# Substitutions in a minibinder against HypA

The target is the hydrogenase maturation factor HypA from Bacteroidota.

Target sequence: MHEVSIVRDIIQNLEEHYKDRFSEISTVKIEAGLLCNVQPILIQNAFEALRMEDPKLDNIDLQVVLLPIIAHCKNCDEDFEVKLHKFVCPKCDTPSRDIVQGEELRISSVAFF

Starting binder sequence: MMLVYRSEEDPDEINIFVYGAESRAEAVARVRRLLRRILGPDRRYRLTVTPQNGRYRVIVRVLN

All structures here are computed, and the effects on binding are estimates from those models, untested by experiment.

## 1. N to V at position 15

Once N is changed to V at position 15, in the binder's second strand, the predicted interaction with the target is strengthened. Either side chain only grazes target N13. Elsewhere, binder F17 comes to rest against N13, and binder Y5 loses its packing against target Y18. Valine favors strands, so the benefit may be indirect, through a steadier sheet. This variant becomes the current lead.

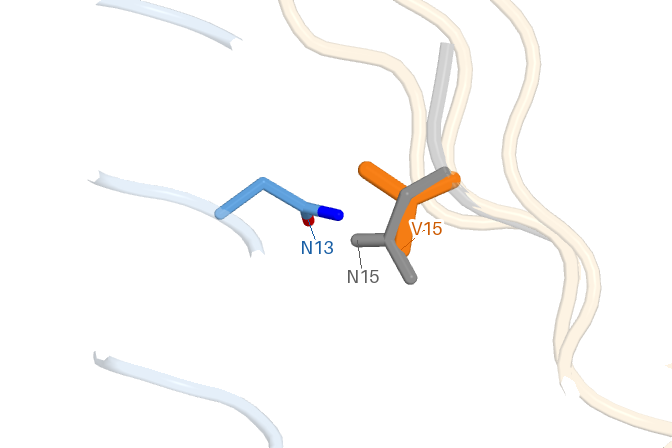
N to V at position 15 beside target N13, with the old side chain in gray, the new one in orange and the target in blue. The close-ups each come from a single predicted structure, whose polar contacts are dashed; the description keeps to bonds found in a majority of the models.

## 2. V to F at position 4

Per the model, binding after V to F at position 4 moves neither up nor down appreciably. This first-strand residue makes backbone hydrogen bonds with target L105 and I107, while its side chain lies against target E104. Phenylalanine keeps all of that and also reaches target R106, but the added contact brings no clear benefit. The current lead keeps V4.

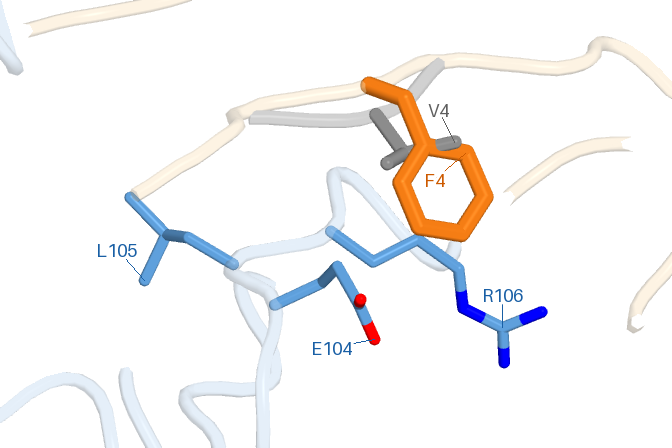
V to F at position 4, with target E104, L105 and R106.

## 3. Y to M at position 5

With Y to M at position 5, the modeled binder appears to hold the target less tightly. From the first strand, the tyrosine nestles among target L14, H17, I107 and V110 and hydrogen-bonds to target Y18. Methionine retains only I107 of these and picks up target N13. A slim, flexible chain probably fills this space between the target's helix and strand less well than a ring. Y5 stays.

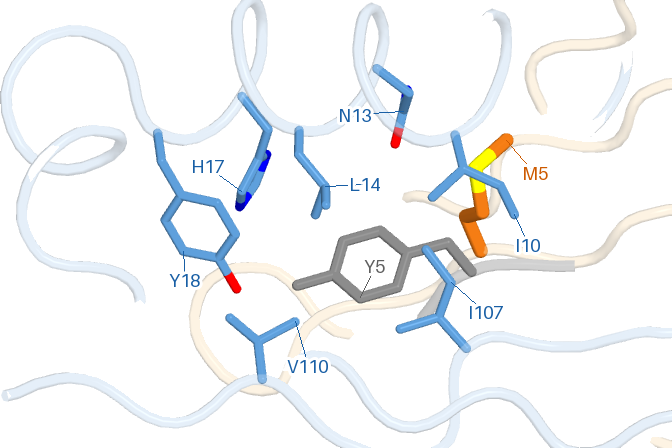
Y to M at position 5, among target N13, L14, H17, Y18, I107 and V110.

## 4. R to M at position 37

Changing R to M at position 37, on the binder's helix, undermines the predicted interaction. Arginine lies against target V100, hydrogen-bonds to its backbone and forms a salt bridge with target E104. Methionine preserves only the nonpolar contact, which suggests that the charged tip is the valuable part. The substitution is dropped.

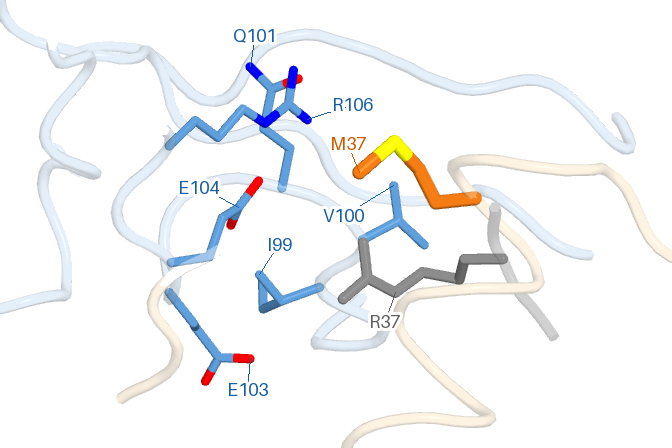
R to M at position 37, near target V100 and E104.

## 5. V to Q at position 4

In the model, binding after V to Q at position 4 falls far below that of the current lead. The backbone pairing survives, but the side chain trades target E104 for R106, and binder R37 loses its salt bridge to E104. A long polar residue here may disturb the arrangement around that glutamate while also supporting the strand less well. V4 is retained.

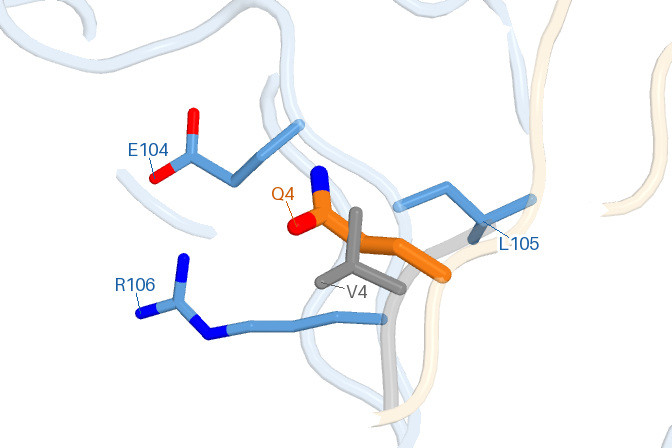
V to Q at position 4, with target E104, L105 and R106.

## 6. Y to F at position 5

With Y to F at position 5, the binder is predicted to bind more tightly. The hydrogen bond to target Y18 goes, as does the contact with target V110, but the ring now sits against Y18 and still meets target L14, H17 and I107. Binder L3 also reaches I107. This largely nonpolar pocket seems to suit a ring with no hydroxyl to accommodate. F5 joins V15 in the current lead.

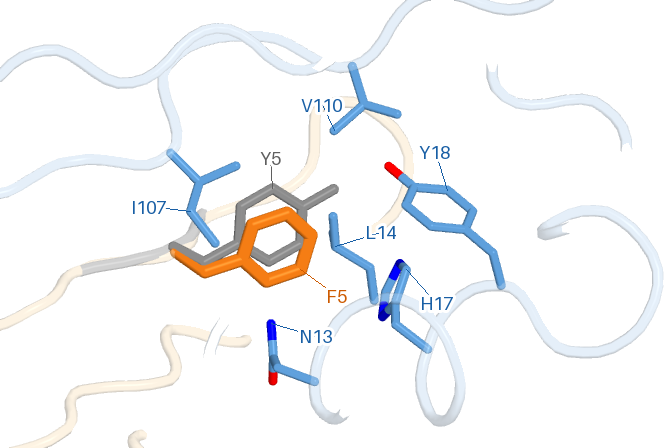
Y to F at position 5, among target L14, H17, Y18, I107 and V110.

## 7. D to S at position 12

Once D is changed to S at position 12, the computed interaction is essentially preserved. The residue sits in a binder loop and has no lasting contact with the target in either form, so its negative charge appears to matter little. The current lead is unchanged.

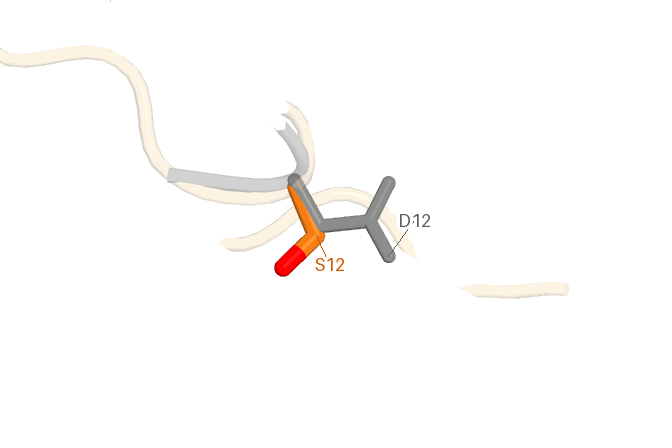
D to S at position 12, with no target residue near enough to draw.

## 8. V to F at position 4, alongside F5

Modeled binding moves downward when V to F at position 4 is made in the lead that carries F5. Phenylalanine again keeps the backbone pairing and reaches target R106, but now gives up target E104, and binder L3 loses target I107. A substitution that was neutral beside Y5 is costly here, so tolerance for bulk seems to depend on the neighbors. V4 stays.

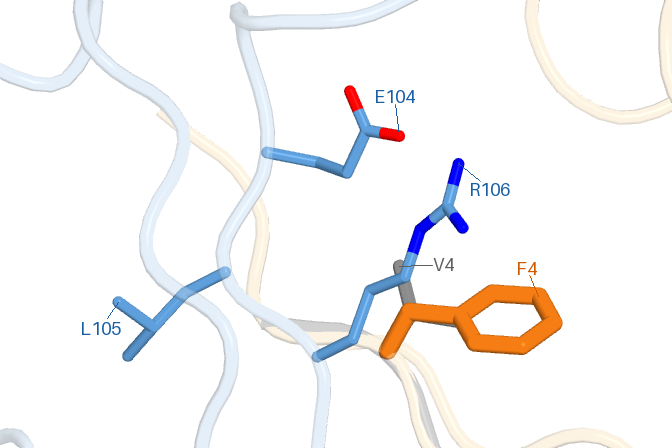
V to F at position 4, beside target E104, L105 and R106.

## 9. Y to V at position 19

With Y to V at position 19, the binder is expected to bind much less tightly. The tyrosine extends from the second strand to touch target I6 and hydrogen-bond to target D9. Valine sustains neither contact, presumably because it is too short. The first strand changes too: binder L3 exchanges target I10 and I107 for D9, and binder V4 loses target E104. Y19 is kept.

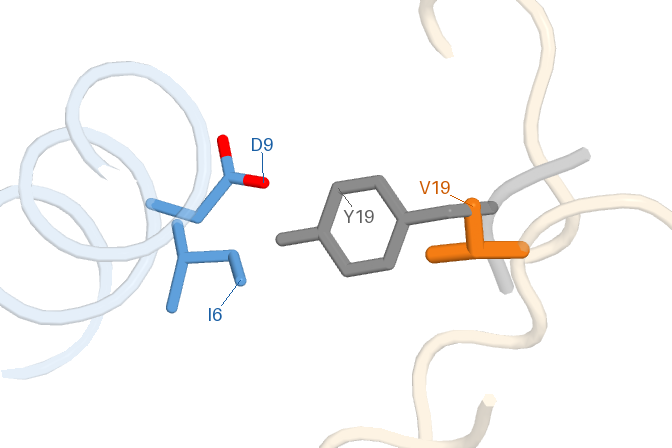
Y to V at position 19, with target I6 and D9.

## 10. R to M at position 37, alongside F5

When R to M at position 37 is made in the current lead, the predicted interaction is again weakened. Methionine stays against target V100 but forfeits the hydrogen bond to its backbone and the salt bridge with target E104. A new contact between binder M1 and target L105 does not compensate. The repeat supports a role for arginine's polar contacts, and R37 remains.

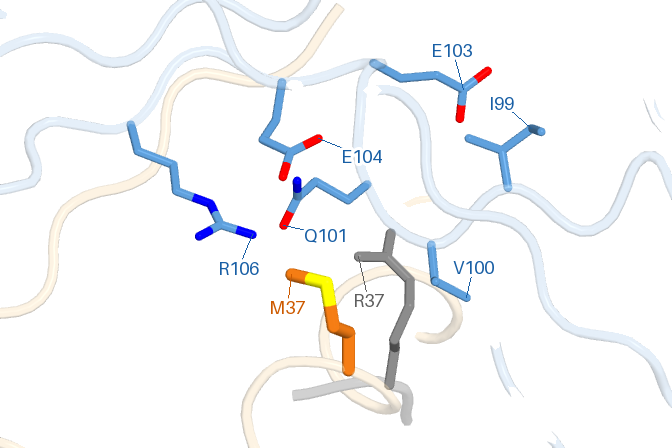
R to M at position 37, with target V100, E104 and R106.

## 11. V to H at position 4

Per the model, binding after V to H at position 4 declines. Histidine keeps the backbone pairing and touches both target E104 and R106, while binder L3 loses target I107. Losing the E104 contact therefore cannot explain every setback at this position. Compact, branched valine may simply suit the paired strand best, and it is retained.

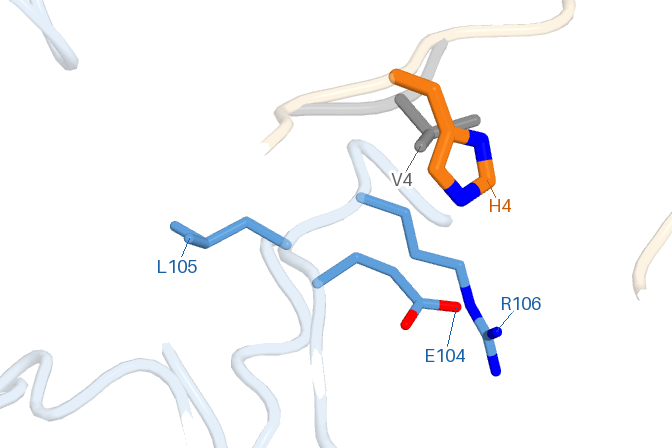
V to H at position 4, with target E104, L105 and R106.

## 12. E to T at position 13

With E to T at position 13, the modeled binder appears to bind about as tightly. The glutamate, in the second strand, only brushes target H17, and threonine makes no persistent contact. Binder E9 gains a hydrogen bond to H17 without evident net benefit. The substitution is not carried forward.

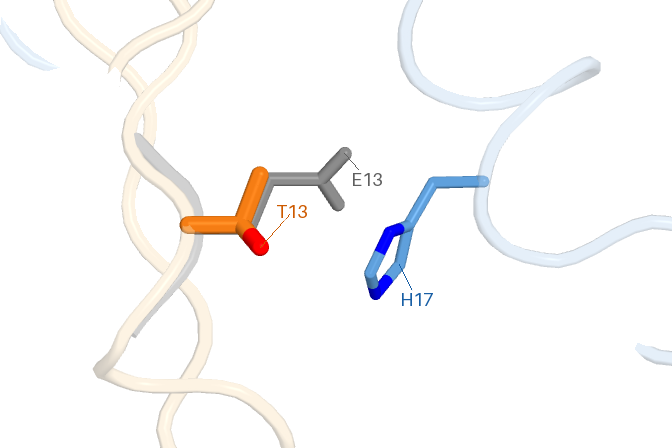
E to T at position 13, near target H17.

## 13. T to V at position 50

Changing T to V at position 50 leaves the predicted interaction much as it is. This swaps a hydroxyl for a methyl group on the third strand, where neither residue engages the target steadily. Binder F5 picks up a contact with target N13, to no apparent effect. The current lead keeps T50.

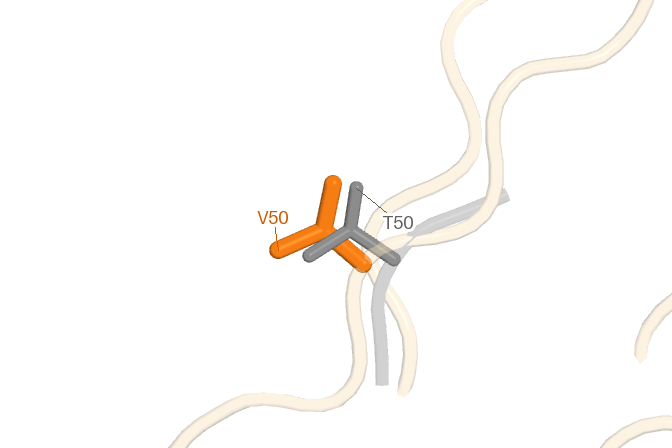
V in place of T at position 50, with no target residue close enough to show.

## 14. V to I at position 62

Computed binding after V to I at position 62 stays about level with the current lead. Both residues are branched, nonpolar and well suited to the binder's fourth strand, and neither holds a contact with the target. The extra carbon seems to be tolerated, but V62 stays.

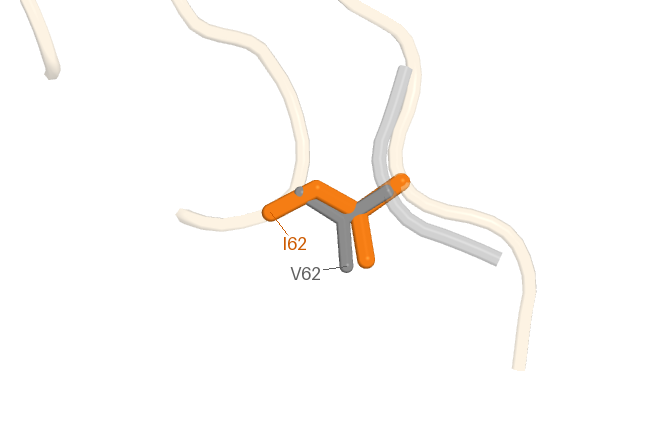
V to I at position 62, with no target residue within drawing range.

## 15. L to F at position 3

With L to F at position 3, the binder is predicted to grip the target less tightly. Both side chains project from the first strand onto target I10, L105 and I107, so the contacts alone do not explain the loss. The larger, rigid ring may fit this aliphatic patch less comfortably. L3 is kept.

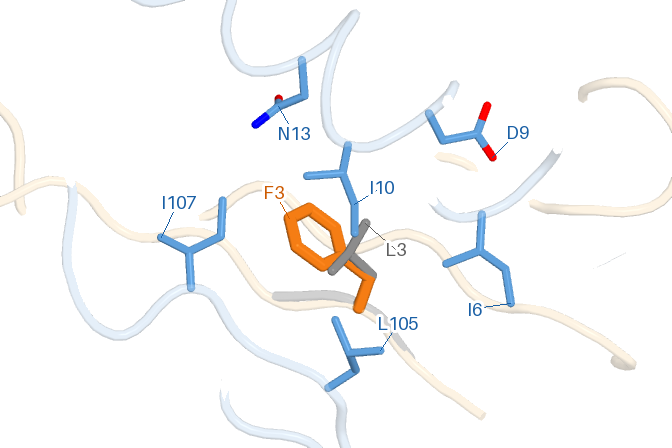
L to F at position 3, among target I10, L105 and I107.

## 16. E to G at position 13

Once E is changed to G at position 13, the modeled interaction is largely preserved. The glancing contact with target H17 disappears, and binder E9 forms hydrogen bonds to target H17 and Y18. Together with the threonine variant, this suggests that the side chain is dispensable, perhaps because E9 can stand in. The current lead retains E13.

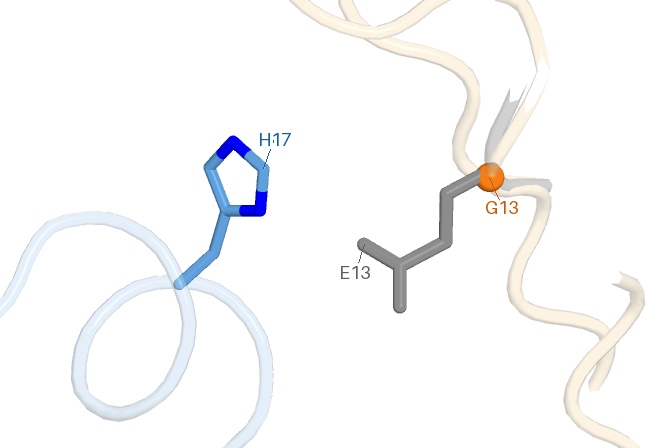
E to G at position 13, near target H17.

## 17. F to Q at position 5

In the model, binding after F to Q at position 5 drops steeply. Glutamine keeps target I107 and hydrogen-bonds to target N13, but abandons target L14, H17 and Y18. Binder L3 also loses I107. As with methionine, the likely problem is a poorly filled pocket, here compounded by a polar amide in place of a hydrophobic ring. F5 stays.

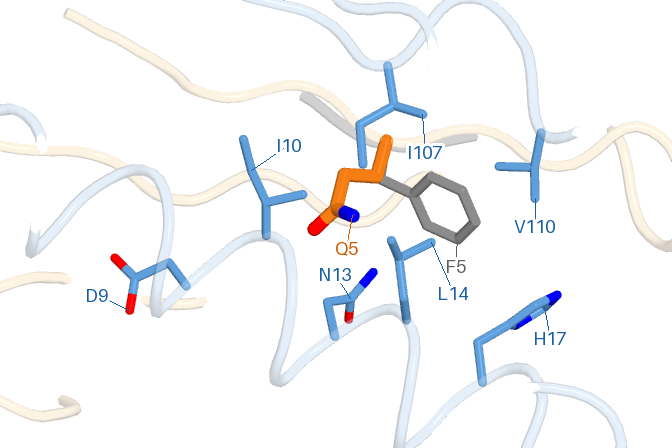
F to Q at position 5, among target N13, L14, H17 and I107.

## 18. Y to E at position 19

With Y to E at position 19, the binder is expected to bind far less tightly. The contact with target I6 is lost, and the hydrogen bond to target D9 gives way to a presumably repulsive approach between carboxylates. Binder L3 also loses target I10 and I107, and binder F5 loses target L14. Since neutral valine is also very costly here, the missing tyrosine probably matters apart from any repulsion. Y19 remains.

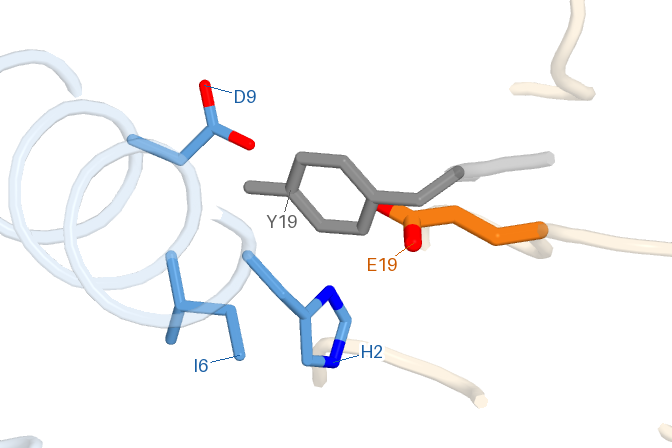
Y to E at position 19, with target H2, I6 and D9.

## 19. P to L at position 51

Once P is changed to L at position 51, the predicted interaction is strengthened. Neither residue makes a stable contact with the target, so the interface offers no direct explanation. Proline lacks a backbone amide hydrogen and often distorts strands, and replacing it may let the binder's third strand settle more regularly. L51 is carried forward.

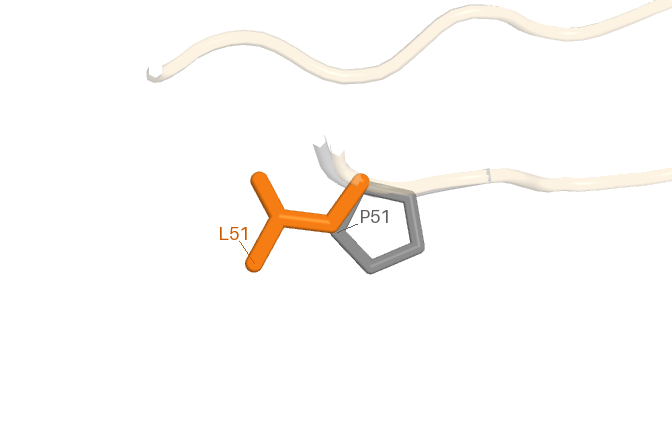
P to L at position 51, with no target residue near enough to draw.

## The resulting design and the target's preferences

The best design combines N to V at position 15, Y to F at position 5 and P to L at position 51. Its predicted binding is far better than that of the starting binder, and its interface is modeled with confidence.

Final binder sequence: MMLVFRSEEDPDEIVIFVYGAESRAEAVARVRRLLRRILGPDRRYRLTVTLQNGRYRVIVRVLN

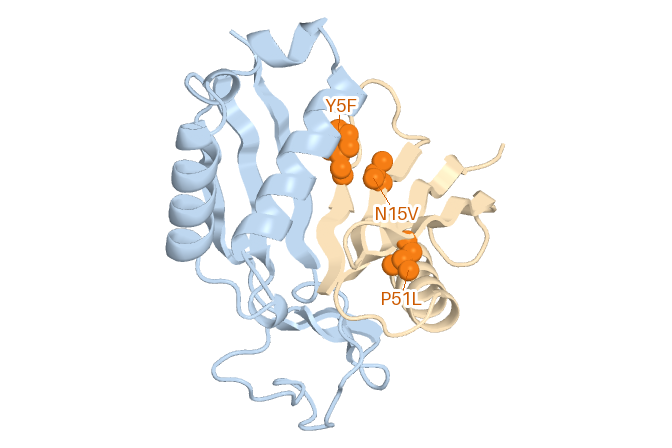
The whole final complex, with the target in pale blue, the binder in pale orange and the side chains that differ from the start as orange spheres.

The predictions favor a binder whose first strand pairs, through the backbone of M2 and V4, with target L105 and I107. Along that strand they favor leucine over phenylalanine at position 3, compact valine at position 4, and an aromatic ring at position 5, preferably phenylalanine, against target L14, H17, Y18 and I107.

Beyond the strand, they favor tyrosine at position 19, spanning target I6 and D9, and arginine at position 37, engaging the target's V100 backbone and E104 carboxylate. Binder R55 and R57 form modeled salt bridges with target D9 and E16, respectively, and binder M1, S7, F17 and L34 add further contacts, though no variant tests any of these. Valine at position 15 and leucine at position 51 seem to help by supporting the binder's own sheet, whereas the substitutions tried at positions 12, 13, 50 and 62 make little difference.

What the models argue against is added bulk at position 3, larger or polar residues at position 4, loss of the ring at position 5, a short or acidic side chain at position 19, and removal of the charged, hydrogen-bonding tip at position 37.